Side-chain swaps in a minibinder against a Streptomyces anti-sigma factor antagonist

The target is an anti-sigma factor antagonist from Streptomyces.

Target sequence: MDVTAGRGRCGVGVEAGEVTWVRVRGEMDPVGARTLRRALLEALERPGTREVAVDLRELVFCDSAGLNALLVARLVAVAGGRVLRLVAPGRQVTRLLEITGADCVFTVGDR

Starting binder sequence: QKKKLKKLKKELKEAIKEKDPDALEILFLKSLVILQPYLSPEAYIFFSEVLDEMGPEEQAKAILKVIEEIEKQ

Co-folded model of the target and the binder:
Amino acid sequence: MDVTAGRGRCGVGVEAGEVTWVRVRGEMDPVGARTLRRALLEALERPGTREVAVDLRELVFCDSAGLNALLVARLVAVAGGRVLRLVAPGRQVTRLLEITGADCVFTVGDR
Amino acid sequence: QKKKLKKLKKELKEAIKEKDPDALEILFLKSLVILQPYLSPEAYIFFSEVLDEMGPEEQAKAILKVIEEIEKQ
């Protein structure tokens, strides 16, 4: 228990471009979900970005707050005429998308 | 589309009655998906922020009220 600050937290990284990559890692918690939501909305607002790709490969657990951040981002993307794409969700995240029916509303791929 | 909404409403009422926390959690997540086409982005964002501050039973009751408002259209 000596080093818990780096454990259980969610990391969010952004690589801006014509395709802006938002990379999510670790285990989602309320702080991580707010960070993810802000990062997604800022990416979708960015003038040079036509697509936001959300790399979920290293996200091992997503909760309801994390799913909501993705759903909000999808609505904003559609309203702004931009593409939002989910990439490489792991086992738990894929199950969450399927159970909720969200797999039917997101574009999901391996790359 | 209205069929999914009526089914969701029925499931929410049952989960509230039985006080089933696992069912309430799954139904909350399903509601976030099913309700998207019925709400403007601004309304959806506001509603989701309000729900985040509620417990599971309160979330379910709030969602039921929104469904009932949608059905009045």

All structures and binding effects described here are computed, and none has been measured.

(1) The first mutant carries E49D in the binder's third helix, where E49 forms a salt bridge with target R37. Once this swap is made, the predicted interaction with the target is strengthened. D49 keeps the bridge, and binder P41 gains a contact with target L75. Aspartate offers the same charge on a shorter side chain, so it may pair with the arginine at less cost in flexibility. The mutant becomes the parent sequence, the best design so far and the basis for further swaps.

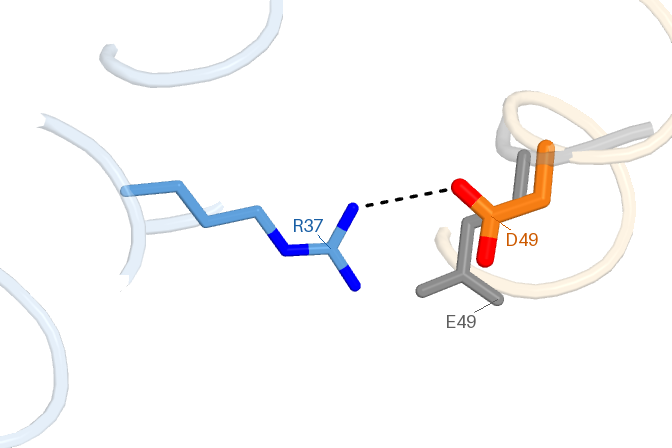
E49D beside target R37, with the old side chain in gray, the new one in orange and target residues in blue. Each close-up shows one of several predicted models, with close polar atoms joined by dashes; some don't hold up in repeat predictions, and the text doesn't count them.

(2) Y44I, also in the third helix, replaces a tyrosine that hydrogen-bonds to target N68 and lies against target L71, V72 and L75. This variant is predicted to bind worse than the parent sequence, and its position on the target is uncertain. Isoleucine is hydrophobic but short and branched near the backbone, so it probably cannot reach across this patch. Y44 is retained.

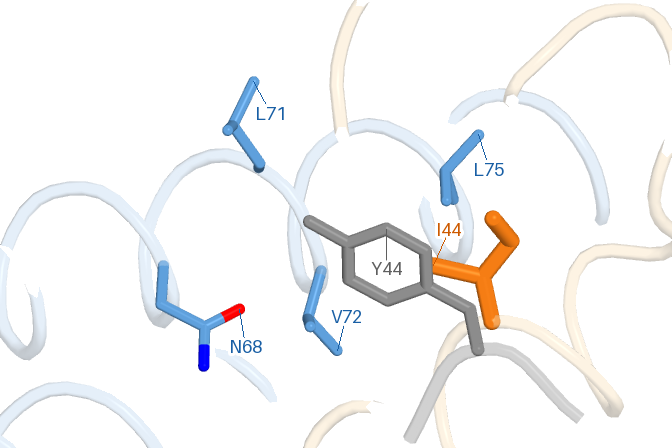
Y44I with target N68, L71, V72 and L75.

(3) I26S alters a residue in the binder's second helix that only grazes target I99. The computed effect on binding is negative, and no reliable bound arrangement emerges. Light as the original contact is, a small polar serine may leave target I99 without useful nonpolar cover. The swap is dropped.

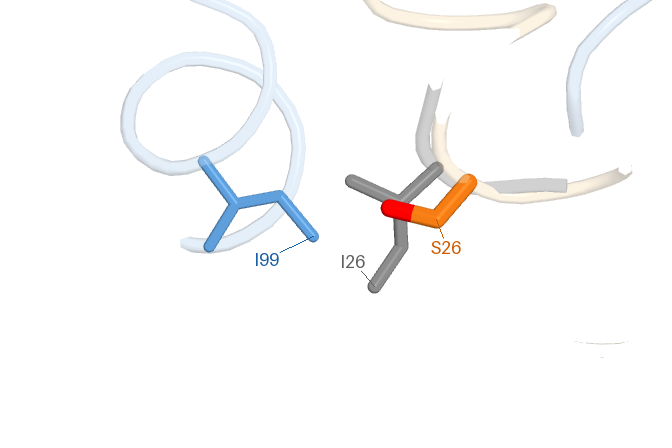
I26S with target I99.

(4) V33D changes a second-helix valine that nestles against target L71, T100 and A102. With aspartate in place, the predicted interaction is severely undermined, and the binder cannot be placed with confidence. The likely cause is burial of a charge in a largely nonpolar pocket, where the carboxylate would shed water without finding a compensating partner. V33 stays.

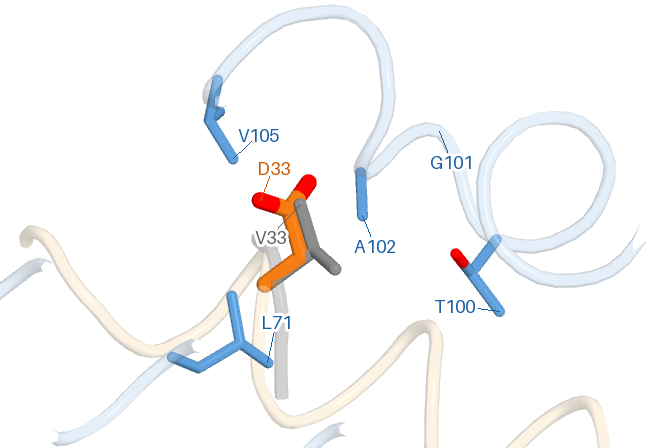
V33D with target L71, T100, G101, A102 and V105.

(5) K30S/Q36M changes two residues of the second helix. Binder K30 rests against target T100, while binder Q36 contacts target L71 and L75 and hydrogen-bonds to target R74 and the L71 backbone. The double mutant is expected to bind worse, and its docking is unresolved. Serine lacks the reach of lysine, and methionine cannot reproduce the hydrogen bonds of glutamine, but the loss cannot be assigned to either swap. Neither is kept.

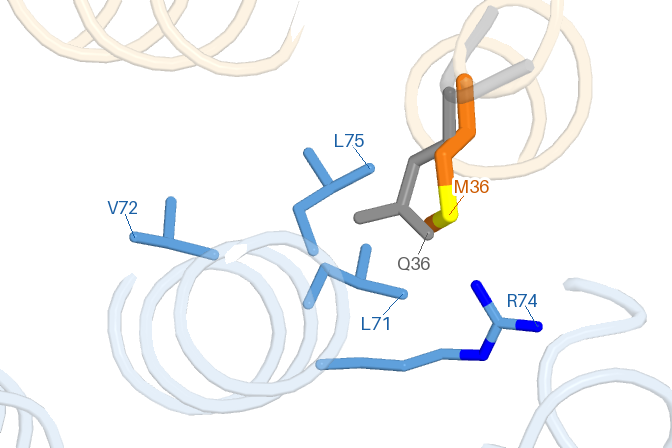
Q36M with target L71, V72, R74 and L75.

(6) Y44M returns to the binder tyrosine that spans target N68, L71, V72 and L75. Its effect on predicted binding is neutral. M44 touches only target L75, while binder P41 picks up target V76. The hydrogen bond to N68 thus appears dispensable, and a long, flexible side chain may supply nonpolar contact that isoleucine cannot. With no clear gain, the parent sequence keeps Y44.

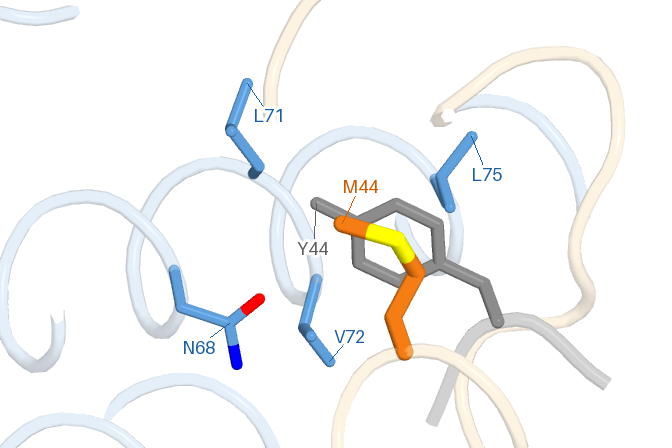
Y44M with target N68, L71, V72 and L75.

(7) L29T replaces a second-helix leucine that sits against target S64, L67 and T100. After this swap, the modelled interaction is weakened, and the complex has no dependable geometry. Threonine is shorter, more polar and less suited to a helix, and it probably leaves this part of the interface underfilled. It is not carried forward.

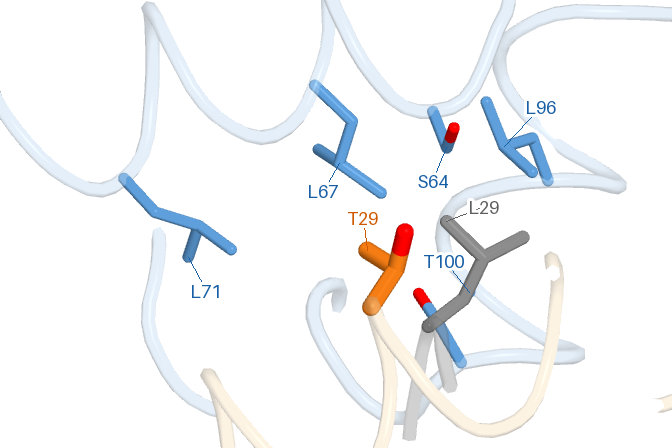
L29T with target S64, L67, L71, L96 and T100.

(8) I26L/L29M alters both the binder isoleucine that brushes target I99 and the leucine that meets target S64, L67 and T100. This variant is predicted to bind far better. L26 settles more fully against target I99, and M29 keeps S64 and L67 while reaching target L96 in place of T100. Binder P41 loses its contact with target L75. Both new side chains may fit the nonpolar surface more closely, although this mutant alone cannot apportion the gain. It becomes the parent sequence.

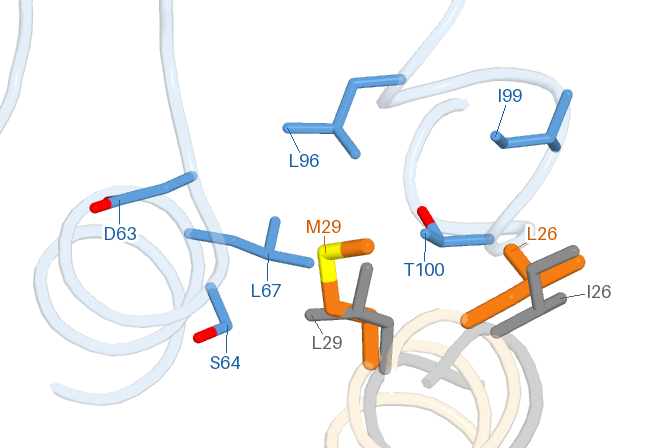
I26L/L29M with target D63, S64, L67, L96, I99 and T100.

(9) P37Q replaces a proline in the binder's second helix that has no persistent contact with the target. The predicted effect on binding is positive. Q37 lightly touches target V105, and binder Y44 gains contact with target L71 relative to the parent sequence. Glutamine also restores the backbone NH that proline lacks, so the benefit may come partly from a better-seated helix. The swap joins the parent sequence.

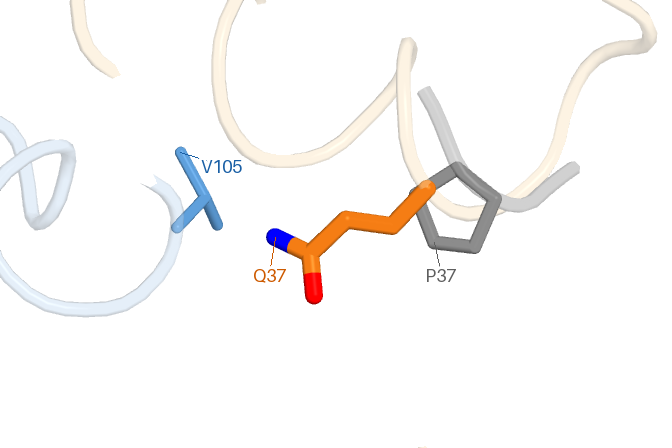
Binder P37Q with target V105.

(10) M29L restores the original leucine where binder M29 contacts target S64, L67 and L96. Once it is made, the computed interaction is greatly weakened. L29 nevertheless touches all three residues and adds target T100, so the contacts do not explain the loss. The unbranched, flexible methionine may simply fit the site with less strain. This reversal isolates M29 as important in the current background, and it is retained.

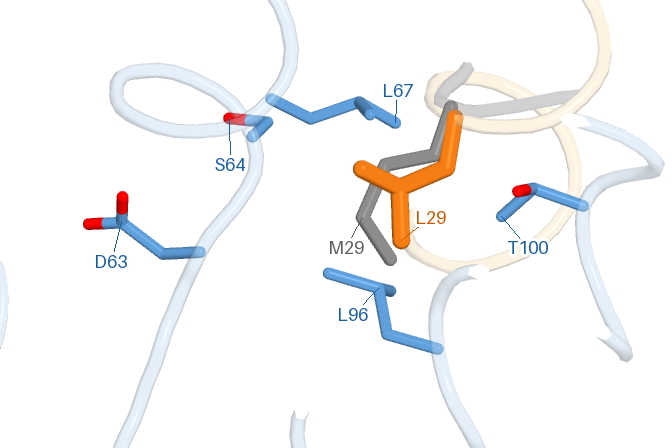
M29L with target D63, S64, L67, L96 and T100.

(11) Q36S shortens a binder glutamine that now lies against target L71 and hydrogen-bonds to target R74. The serine variant is predicted to bind better. S36 gives up that bond and only skims target L71 and L75, but binder M29 gains target T100 and binder Y44 gains target V72. A smaller residue here plausibly lets the neighboring side chains sit closer to the target. This mutant becomes the parent sequence.

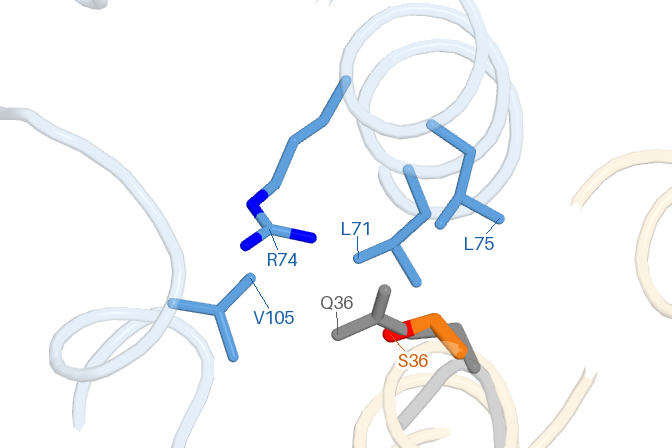
Q36S with target L71, R74, L75 and V105.

(12) S48T adds a methyl group to a third-helix serine that hydrogen-bonds to target N68. The effect on computed binding is neutral. T48 makes only faint contact with N68, suggesting that the exact geometry of this polar contact matters little. The parent sequence keeps S48.

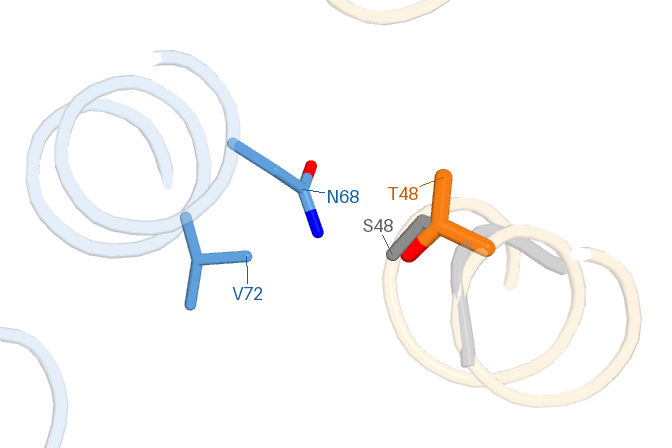
S48T with target N68 and V72.

(13) S36K puts lysine in place of the binder serine that skims target L71 and L75. With this swap, the predicted interaction is strongly undermined, and no trustworthy bound position is found. A long side chain probably crowds the site, and its positive charge would lie close to both the leucines and target R74. This reading agrees with the advantage of serine over glutamine. S36 remains.

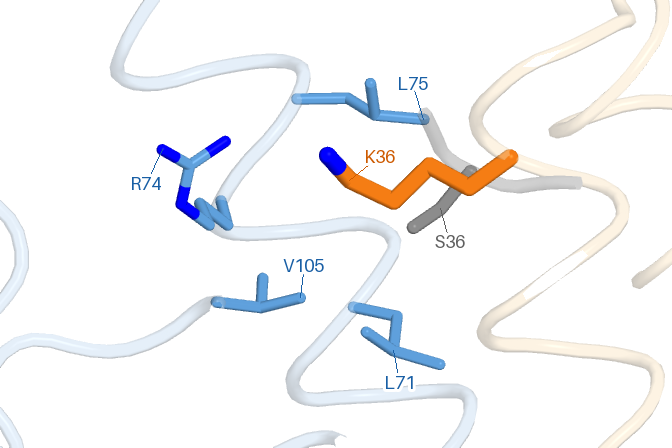
S36K with target L71, R74, L75 and V105.

(14) E11D/S48T combines a change in the binder's first helix, where E11 makes no lasting target contact, with another replacement of the serine bonded to target N68. This variant is expected to bind about as well as the parent sequence. D11 stays off the interface, and T48 here does hydrogen-bond to N68. Either small hydroxyl-bearing residue therefore seems acceptable at binder position 48. Neither swap is adopted.

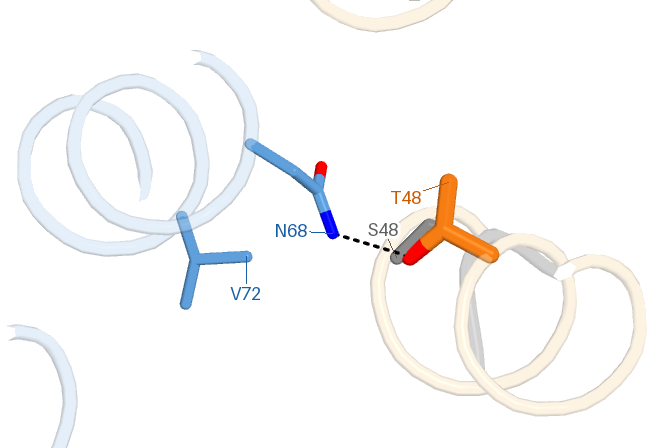
S48T with target N68 and V72.

(15) K19G/F28Y changes a binder loop lysine with no stable target contact and a second-helix phenylalanine that leans on target S64. The predicted effect on binding is neutral. G19 also makes no stable contact, and Y28 keeps the contact with S64, presumably because the aromatic ring is preserved. The parent sequence is unchanged.

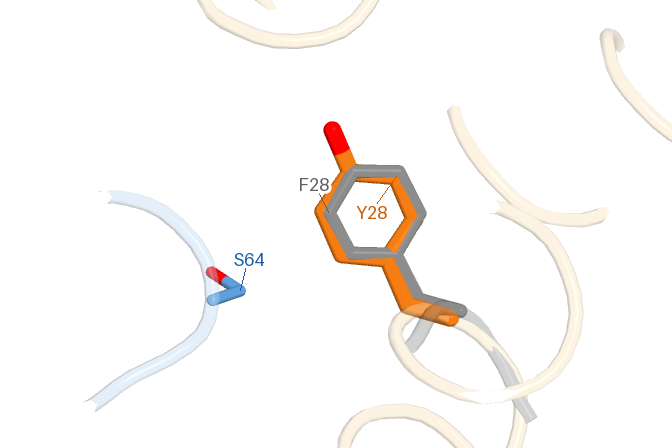
F28Y with target S64.

(16) E42K reverses a charge in the binder's third helix, at a residue with no sustained target contact. Once it is made, the modelled interaction is preserved as in the parent sequence. K42 does not engage the target either, and is probably too distant for its charge to matter. The swap is not kept.

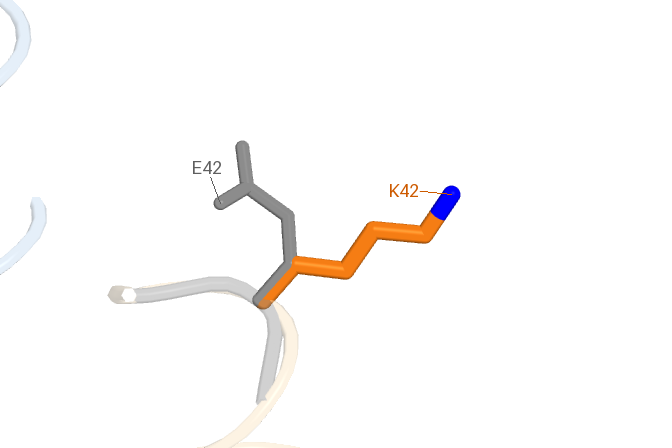
E42K, with no target residue near enough to be drawn.

(17) I67V trims an isoleucine in the binder's fourth helix that lies away from the interface. This variant is predicted to bind about the same. V67 likewise makes no regular target contact, and although binder M29 loses its contact with target T100, that change has no evident cost. The parent sequence stands.

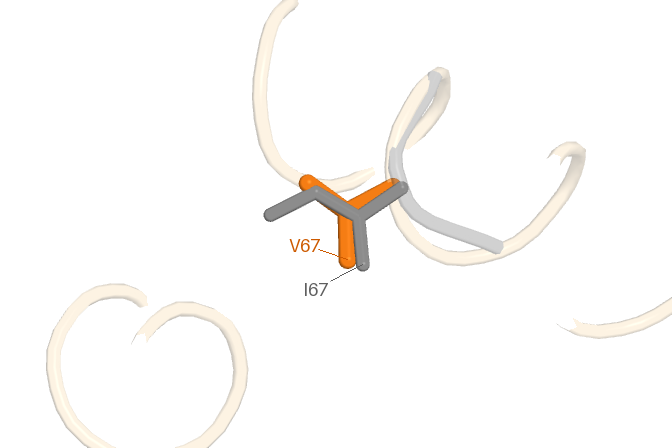
Binder I67V, with no target residue near enough to be drawn.

The best design overall is mutant 11, which carries I26L/L29M/Q36S/P37Q/E49D. It is predicted to bind far better than the starting design, and its interface is modelled with confidence.

Final binder sequence: QKKKLKKLKKELKEAIKEKDPDALELLFMKSLVILSQYLSPEAYIFFSDVLDEMGPEEQAKAILKVIEEIEKQ

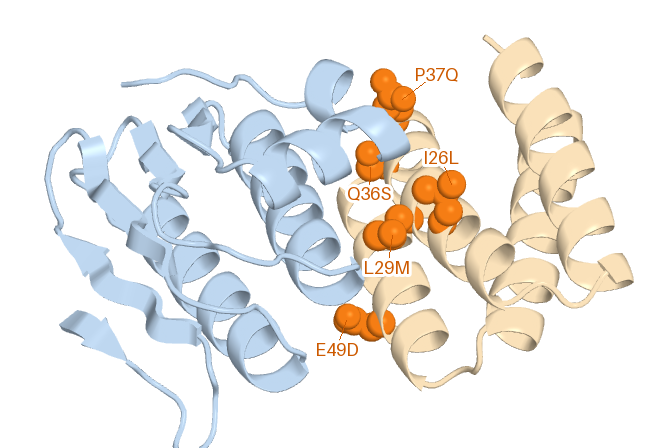
The final complex, with the target in pale blue, the binder in pale orange and side chains that differ from the start as orange spheres.

The predictions favor a binder whose second helix covers the target's largely nonpolar surface around L67, L96, I99, T100 and A102. Binder position 29 is best served by methionine, position 33 by a nonpolar residue such as valine, and position 26 by a hydrophobic one such as leucine, whose separate advantage over isoleucine is untested. On the same helix, a small serine is preferred at 36 and glutamine over proline at 37, while either phenylalanine or tyrosine is tolerated at 28. Binder K30 and L32 also meet target T100 and N68, respectively, but neither is varied alone.

On the binder's third helix, the predictions favor tyrosine or methionine at 44, facing target L75 and flanked by binder P41 and I45 on target L75 and V72. Serine or threonine at 48 suits target N68, and aspartate at 49 is the preferred partner for target R37. The swaps tried away from the interface bring no computed gain. The changes to avoid are those predicted to weaken binding: aspartate at 33, lysine at 36, serine at 26, threonine or a return to leucine at 29, isoleucine at 44, and the K30S/Q36M pair.